# Side-chain recognition between a minibinder and a DUF3168 protein

The target is a DUF3168 domain-containing protein from Alphaproteobacteria, possibly a single domain of the full chain.

Target sequence: MSSALEAVQEQLVASLSAHAELTGLVSGIFDGPPPRAAFPYIALATGASLDWSYKGGVGRELSLALTVHDDGETAARLHRIMALVEEALEPGLDDPDVWQIVTFDFRRTRILRSAVSPWSGLIEYRARVLK

Starting minibinder, 94 residues: GKIQKELLKLARKLLEALKGLPEKGVKEAKKIAVEFKKLHKLIKQVPHPSQESAILAVEASIELMENYAKGPKKAIRKVNFFLEAIVAIYTFDN

In silico complex, binder last:
Amino acid sequence: MSSALEAVQEQLVASLSAHAELTGLVSGIFDGPPPRAAFPYIALATGASLDWSYKGGVGRELSLALTVHDDGETAARLHRIMALVEEALEPGLDDPDVWQIVTFDFRRTRILRSAVSPWSGLIEYRARVLK
Amino acid sequence: GKIQKELLKLARKLLEALKGLPEKGVKEAKKIAVEFKKLHKLIKQVPHPSQESAILAVEASIELMENYAKGPKKAIRKVNFFLEAIVAIYTFDN
Repeated sequence: MSSALEAVQEQLVASLSAHAELTGLVSGIFDGPPPRAAFPYIALATGASLDWSYKGGVGRELSLALTVHDDGETAARLHRIMALVEEALEPGLDDPDVWQIVTFDFRRTRILRSAVSPWSGLIEYRARVLK
Repeated sequence: GKIQKELLKLARKLLEALKGLPEKGVKEAKKIAVEFKKLHKLIKQVPHPSQESAILAVEASIELMENYAKGPKKAIRKVNFFLEAIVAIYTFDN
């Protein structure tokens, strides 16, 4: 069974995977932190799904997040990858099978320092969907 | 109420207009977008527990109709779905 969150995440990955410059830069786009991956890479972060239903139909409000990880000498390549992610998602997402996307909004980005990589970026979106 | 009846009448009129909208009908789609702006104003005047959903659905429909040339088949499919959702919202009591 595919929840709205999972279904929209699949479309998010599909849009990123279709972007040639982005895919040429990263080793992969992973569902959660990969056990072994070459920098730079993108991972799906934990999302959330909230009820957004009306009396006649089911709806969900989704919090979507990605992380970008890099080990460059500076943050320059990380910033480039994060910009390409936004570019890839700017047209919006294709609708998942049973869900219609009503809104797909950029929320924020943050640059982080972590134990996983010298450079990490967090990119957040919000979607509202109906079926 | 009177405004809710007008809202539903306009929503159903728009459903019929979509049936006649050709894939190359950019001019017709822009006219439909203008009618959606009228629907937007009506929805804002009728409180409902799902009013936000109806407002967002209308706003998405306006955008799809204004950008109709980018994806006519997708626009027709989604706008028809959103209109049906709006009709369902305002047909049911809160």

The target's site combines strands and loops. The strands supply Gln100 through Thr103, Arg128 and Leu130, and the loops supply Trp52 through Gly56, Asp95 and Lys131. The binder meets this surface with its third and fourth helices and neighbouring loops.

Each trial makes one substitution in the incumbent, the best design so far, and is compared with it. All structures and binding effects here come from computation, not measurement.

## 1. Arginine 77 to isoleucine

What changing binder arginine 77 to isoleucine does is greatly reduce predicted binding. From helix 4, Arg77 forms a salt bridge with target Asp95 and a hydrogen bond to target Gln100. Isoleucine can make neither, and the variant has no reliably modelled binding mode. Losing these polar links is the likely cause, and arginine stays.

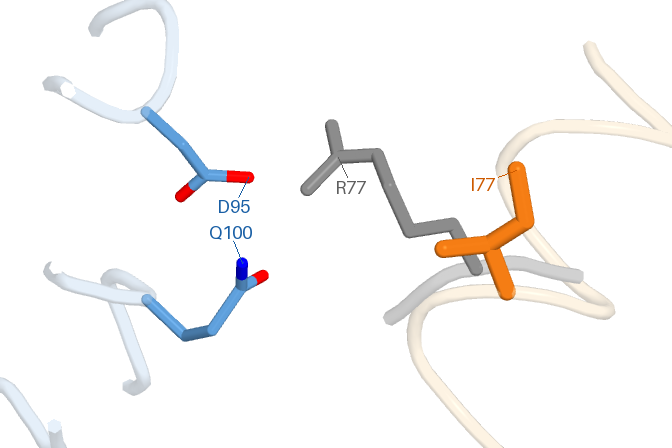
Binder arginine 77 (gray) changes to isoleucine (orange), with target Asp95 and Gln100 in blue. The close-ups each come from a single predicted structure, whose polar contacts are dashed; some don't hold up in repeat predictions, and the text doesn't count them.

## 2. Serine 50 to phenylalanine

Under the substitution of binder serine 50 to phenylalanine, the interface is expected to become far weaker. Ser50 lies in a loop against target Tyr54. The variant's placement is uncertain, but a spot that accommodates serine may simply lack room for an aromatic ring.

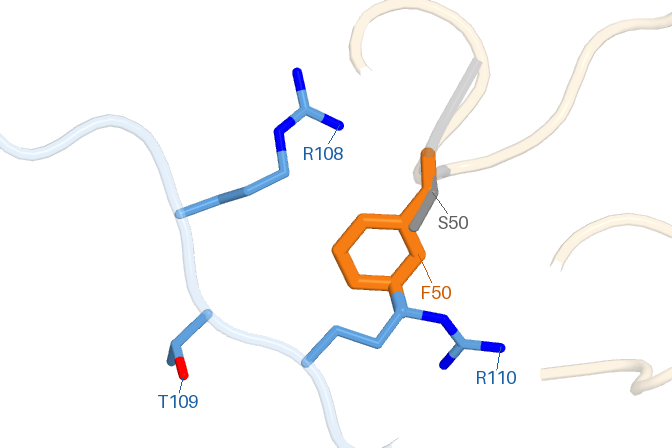
Serine 50 to phenylalanine, with the old binder overlaid on the new pose and target Arg108, Thr109 and Arg110 drawn.

## 3. Phenylalanine 81 to tyrosine

For binder phenylalanine 81 to tyrosine, the computed verdict is a loss. Phe81, in helix 4, rests against target Gln100, Leu130 and Lys131. Tyrosine adds a hydroxyl that needs both space and a hydrogen-bonding partner. Either could be lacking, although the new complex is too uncertain to tell.

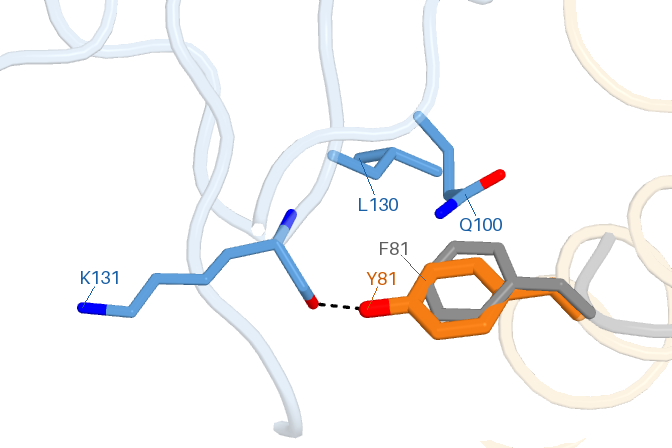
Phenylalanine 81 to tyrosine, shown with target Gln100, Leu130 and Lys131.

## 4. Phenylalanine 82 to methionine

With binder phenylalanine 82 changed to methionine, predicted affinity falls steeply. Phe82 extends from helix 4 to cover target Val102, whereas the variant cannot be placed with confidence. Methionine is also hydrophobic, but narrow and flexible, which suggests that this patch of strand prefers a broad, rigid partner.

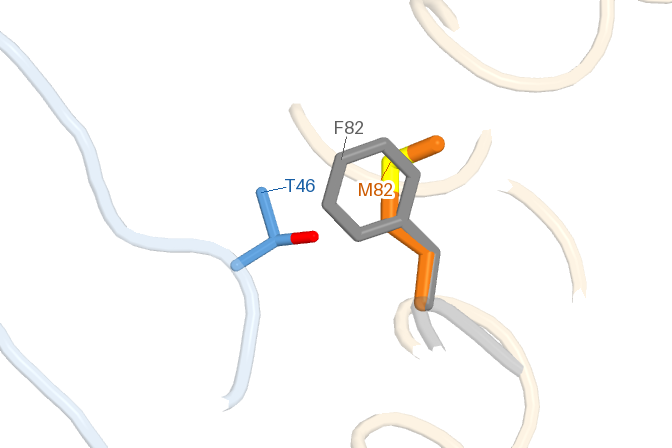
Phenylalanine 82 to methionine, with the old binder superimposed on the new pose and target Thr46 drawn.

## 5. Leucine 56 to tyrosine

Modelled affinity after changing binder leucine 56 to tyrosine stands far below that of the incumbent. Leu56, in helix 3, fits against target Trp52 and Arg128. No dependable arrangement emerges for tyrosine, whose longer, polar-tipped side chain probably fits poorly beside these two large residues.

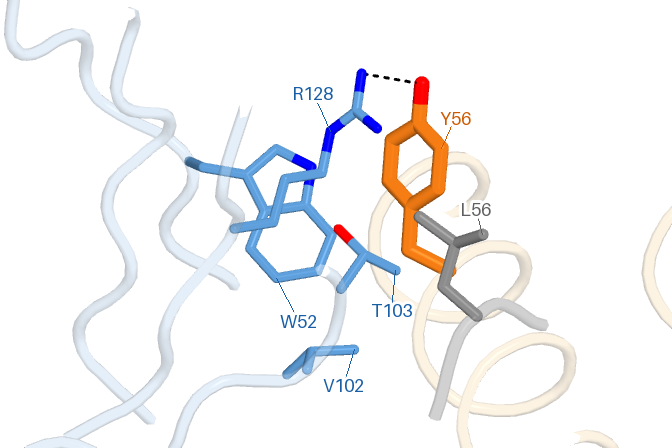
Leucine 56 to tyrosine, shown with target Trp52, Val102, Thr103 and Arg128.

## 6. Leucine 56 to isoleucine

When binder leucine 56 changes to isoleucine, interaction with the target is predicted to be essentially unaffected. Isoleucine keeps the contacts with target Trp52 and Arg128. Taken with the tyrosine result, this implies that size and aliphatic character matter more here than where the chain branches. The incumbent retains leucine.

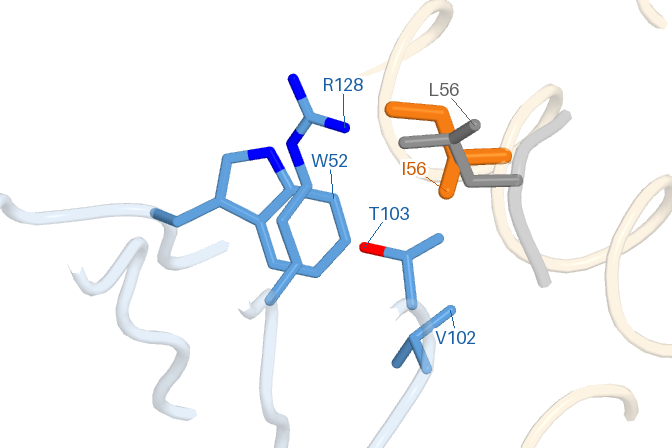
Leucine 56 to isoleucine, shown with target Trp52, Val102, Thr103 and Arg128.

## 7. Isoleucine 89 to valine

The effect of changing binder isoleucine 89 to valine is to reduce predicted binding. Ile89, in helix 4, leans on target Tyr54. Valine is one carbon shorter and may cover that residue less well, though its own contacts cannot be reliably assigned.

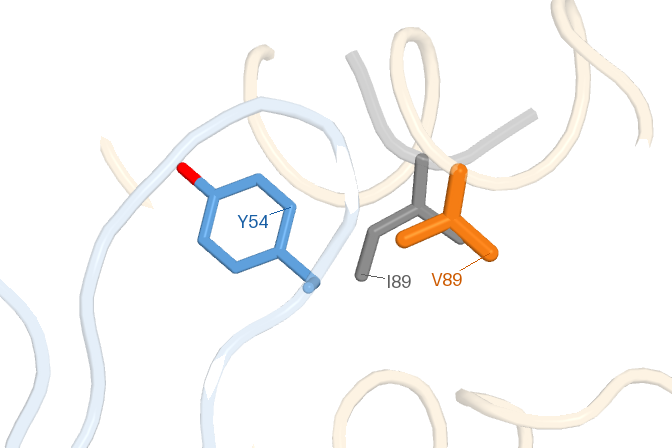
Isoleucine 89 to valine, shown with target Tyr54.

## 8. Serine 50 to threonine

Under the substitution of binder serine 50 to threonine, the modelled interface becomes weaker. Serine's loop contact with target Tyr54 gives way to a poorly defined complex. Threonine keeps the hydroxyl, adds only a methyl group and costs less than phenylalanine, a pattern consistent with limited space.

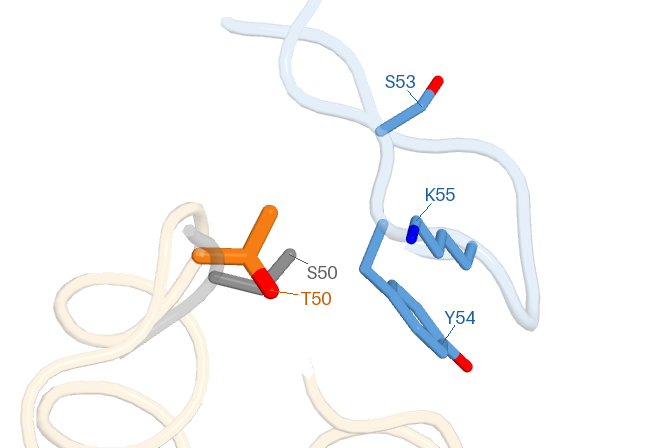
Serine 50 to threonine, shown with target Ser53, Tyr54 and Lys55.

## 9. Phenylalanine 92 to proline

For binder phenylalanine 92 to proline, the predicted verdict is a gain. Phe92, in the loop after helix 4, lies against target Lys55 and Gly56, while proline only grazes Lys55. However, binder Ala88 and Thr91 gain backbone hydrogen bonds to that lysine. Proline restricts the backbone and plausibly holds this segment in a shape suited to those bonds. The variant becomes the incumbent.

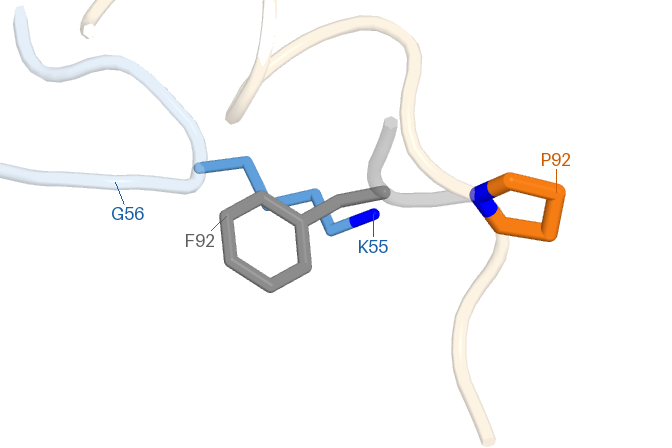
Phenylalanine 92 to proline, shown with target Lys55 and Gly56.

## 10. Phenylalanine 82 to aspartate

With binder phenylalanine 82 changed to aspartate, computed affinity drops sharply. The ring that covers target Val102 is gone, and no trustworthy binding mode remains. A carboxylate is costly to bury against valine, but methionine also fares badly, so loss of the ring may be the common cause.

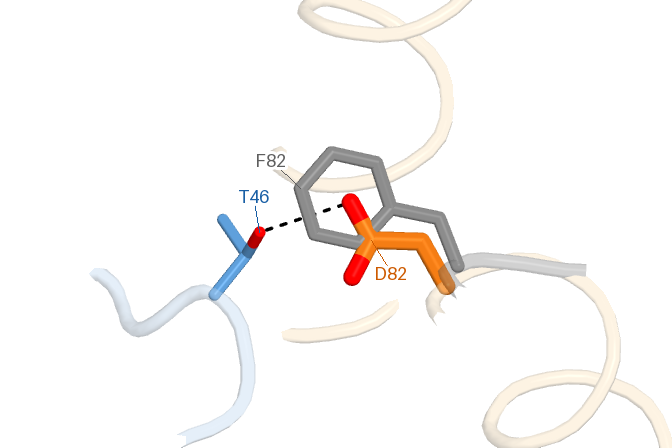
Phenylalanine 82 to aspartate, with the old binder overlaid on the new pose and target Thr46 drawn.

## 11. Alanine 85 to glycine

Predicted affinity after changing binder alanine 85 to glycine stands far below the incumbent's. Ala85 presses its methyl group from helix 4 against target Tyr54, and without it the binder's position is unresolved. Glycine both removes that surface and tends to destabilise helices, and either effect could contribute.

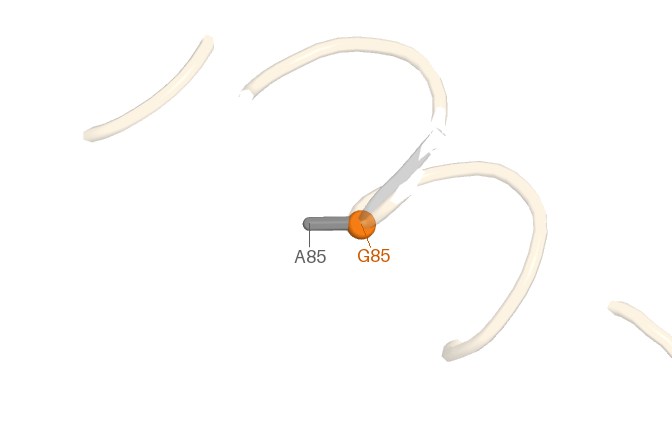
Alanine 85 to glycine, with the old binder overlaid on the new pose and no target residue near enough to draw.

## 12. Alanine 85 to glutamate

When binder alanine 85 changes to glutamate, interaction is expected to be strongly disfavoured. A long, charged side chain replaces the methyl that meets target Tyr54, and the resulting model is unreliable. Since glutamate suits helices, size or charge is the likelier difficulty. Both variants point to a need for a small nonpolar group.

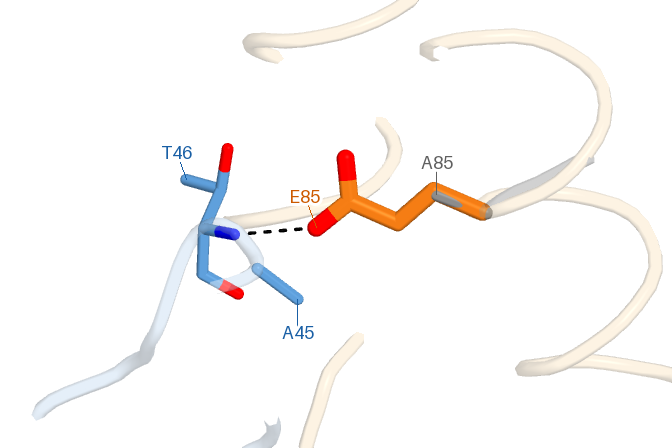
Alanine 85 to glutamate, with the old binder superimposed on the new pose and target Ala45 and Thr46 drawn.

## 13. Alanine 60 to leucine

What changing binder alanine 60 to leucine does is severely reduce modelled binding. Ala60, in helix 3, only brushes target Val102. Leucine might seem able to extend that contact, yet it yields no well-defined complex. There may be less room here than the light contact suggests.

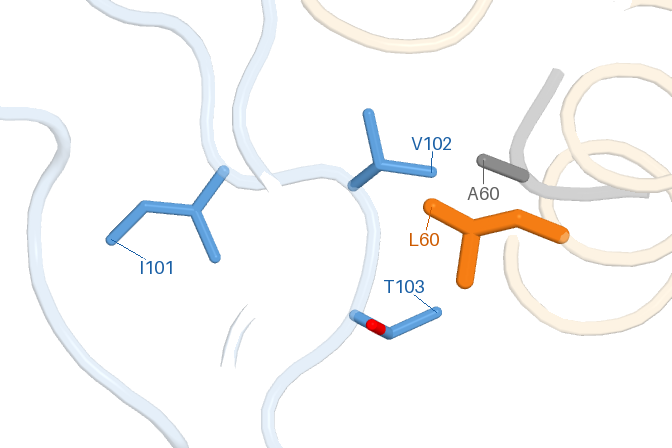
Alanine 60 to leucine, shown with target Ile101, Val102 and Thr103.

## 14. Phenylalanine 81 to isoleucine

Under the substitution of binder phenylalanine 81 to isoleucine, the interface is predicted to become much stronger. Isoleucine keeps the contact with target Gln100 but gives up target Leu130 and Lys131. Binder Ala88 now meets target Tyr54 and loses its backbone hydrogen bond to target Lys55. Also lost are binder Ser50's contact with target Tyr54 and binder Glu52's salt bridge with target Arg128.

These contacts do not explain so large a gain. A compact aliphatic residue may seat helix 4 better than either aromatic ring. Ile81 joins Pro92 in the incumbent.

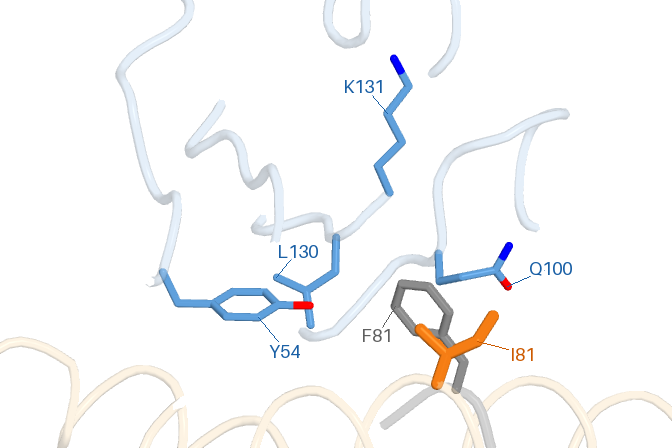
Phenylalanine 81 to isoleucine, shown with target Tyr54, Gln100, Leu130 and Lys131.

## 15. Serine 53 to glutamine

For binder serine 53 to glutamine, the computed verdict is a large gain. From helix 3, serine simply rests against target Trp52. Glutamine keeps that contact and adds hydrogen bonds to the backbone of target Trp52 and Ser53. Its longer reach and amide group probably suit a loop whose backbone offers polar partners.

Nearby, binder Ser50 regains target Tyr54, while binder Glu52 forms a hydrogen bond to target Trp52 and recovers its salt bridge with target Arg128. Gln53 is carried forward.

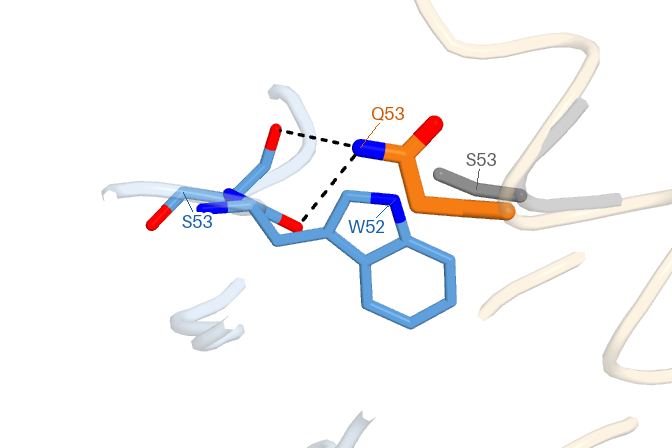
Binder serine 53 to glutamine, shown with target Trp52 and Ser53.

## 16. Alanine 60 to tyrosine

With binder alanine 60 changed to tyrosine, predicted affinity falls markedly. Tyrosine lies against target Val102, which alanine scarcely reaches, and binder Lys78 trades its packing against target Gln100 for a hydrogen bond. The contacts alone do not account for the loss. Together with the leucine result, it suggests that bulk here strains the fit, and alanine stays.

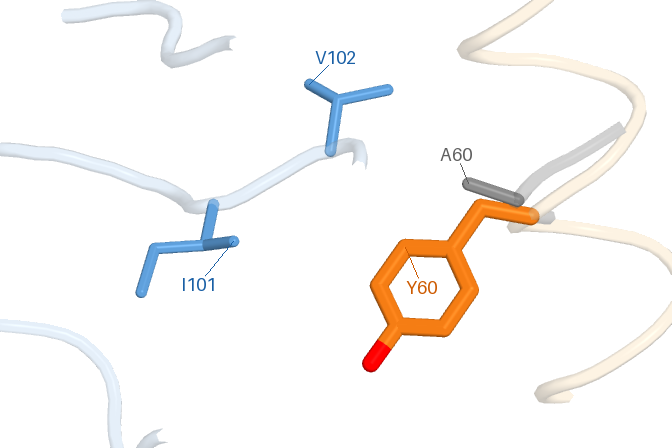
Alanine 60 to tyrosine, shown with target Ile101 and Val102.

## The final design and the target's preferences

The best design comes from trial 15 and carries phenylalanine 92 to proline, phenylalanine 81 to isoleucine and serine 53 to glutamine. Its interface is confidently modelled, and it is predicted to bind far better than the starting design.

Final sequence: GKIQKELLKLARKLLEALKGLPEKGVKEAKKIAVEFKKLHKLIKQVPHPSQEQAILAVEASIELMENYAKGPKKAIRKVNIFLEAIVAIYTPDN

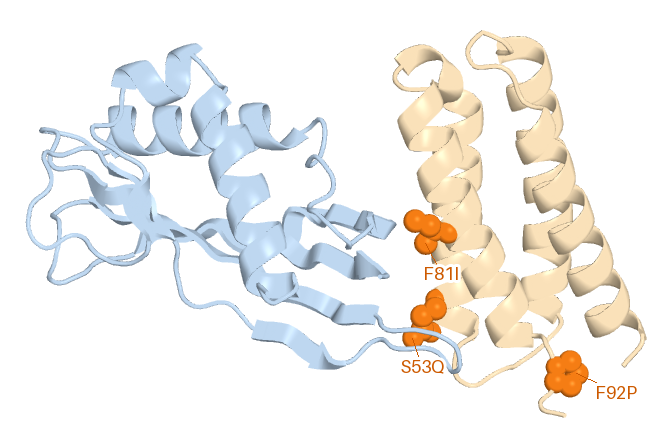
The whole final complex, with the target pale blue, the binder pale orange and the side chains that differ from the start as orange spheres.

Along the target loop from Trp52 to Gly56, the predictions favour close packing combined with backbone hydrogen bonds. Target Tyr54 is best met by the binder's small Ser50 and Ala85 and its longer Ile89, with Ala88 alongside. Binder Gln53 supplies an amide that reaches the target backbone, and Pro92 appears to help by shaping the loop from which binder Thr91 and Asp93 engage target Lys55.

Over the target's strands, the predictions favour a medium aliphatic residue at binder position 56, isoleucine over an aromatic ring at 81, and phenylalanine at 82 to cover target Gln100, Val102 and Leu130. Complementary charges complete the modelled interface, with binder Arg77 and Lys78 facing target Asp95, and binder Glu52 facing target Arg128.

In the binder, the predictions argue against added bulk at positions 50, 56 and 60, carboxylates at 82 and 85, loss of the ring at 82, shorter side chains at 85 and 89, and a hydrophobic replacement for Arg77.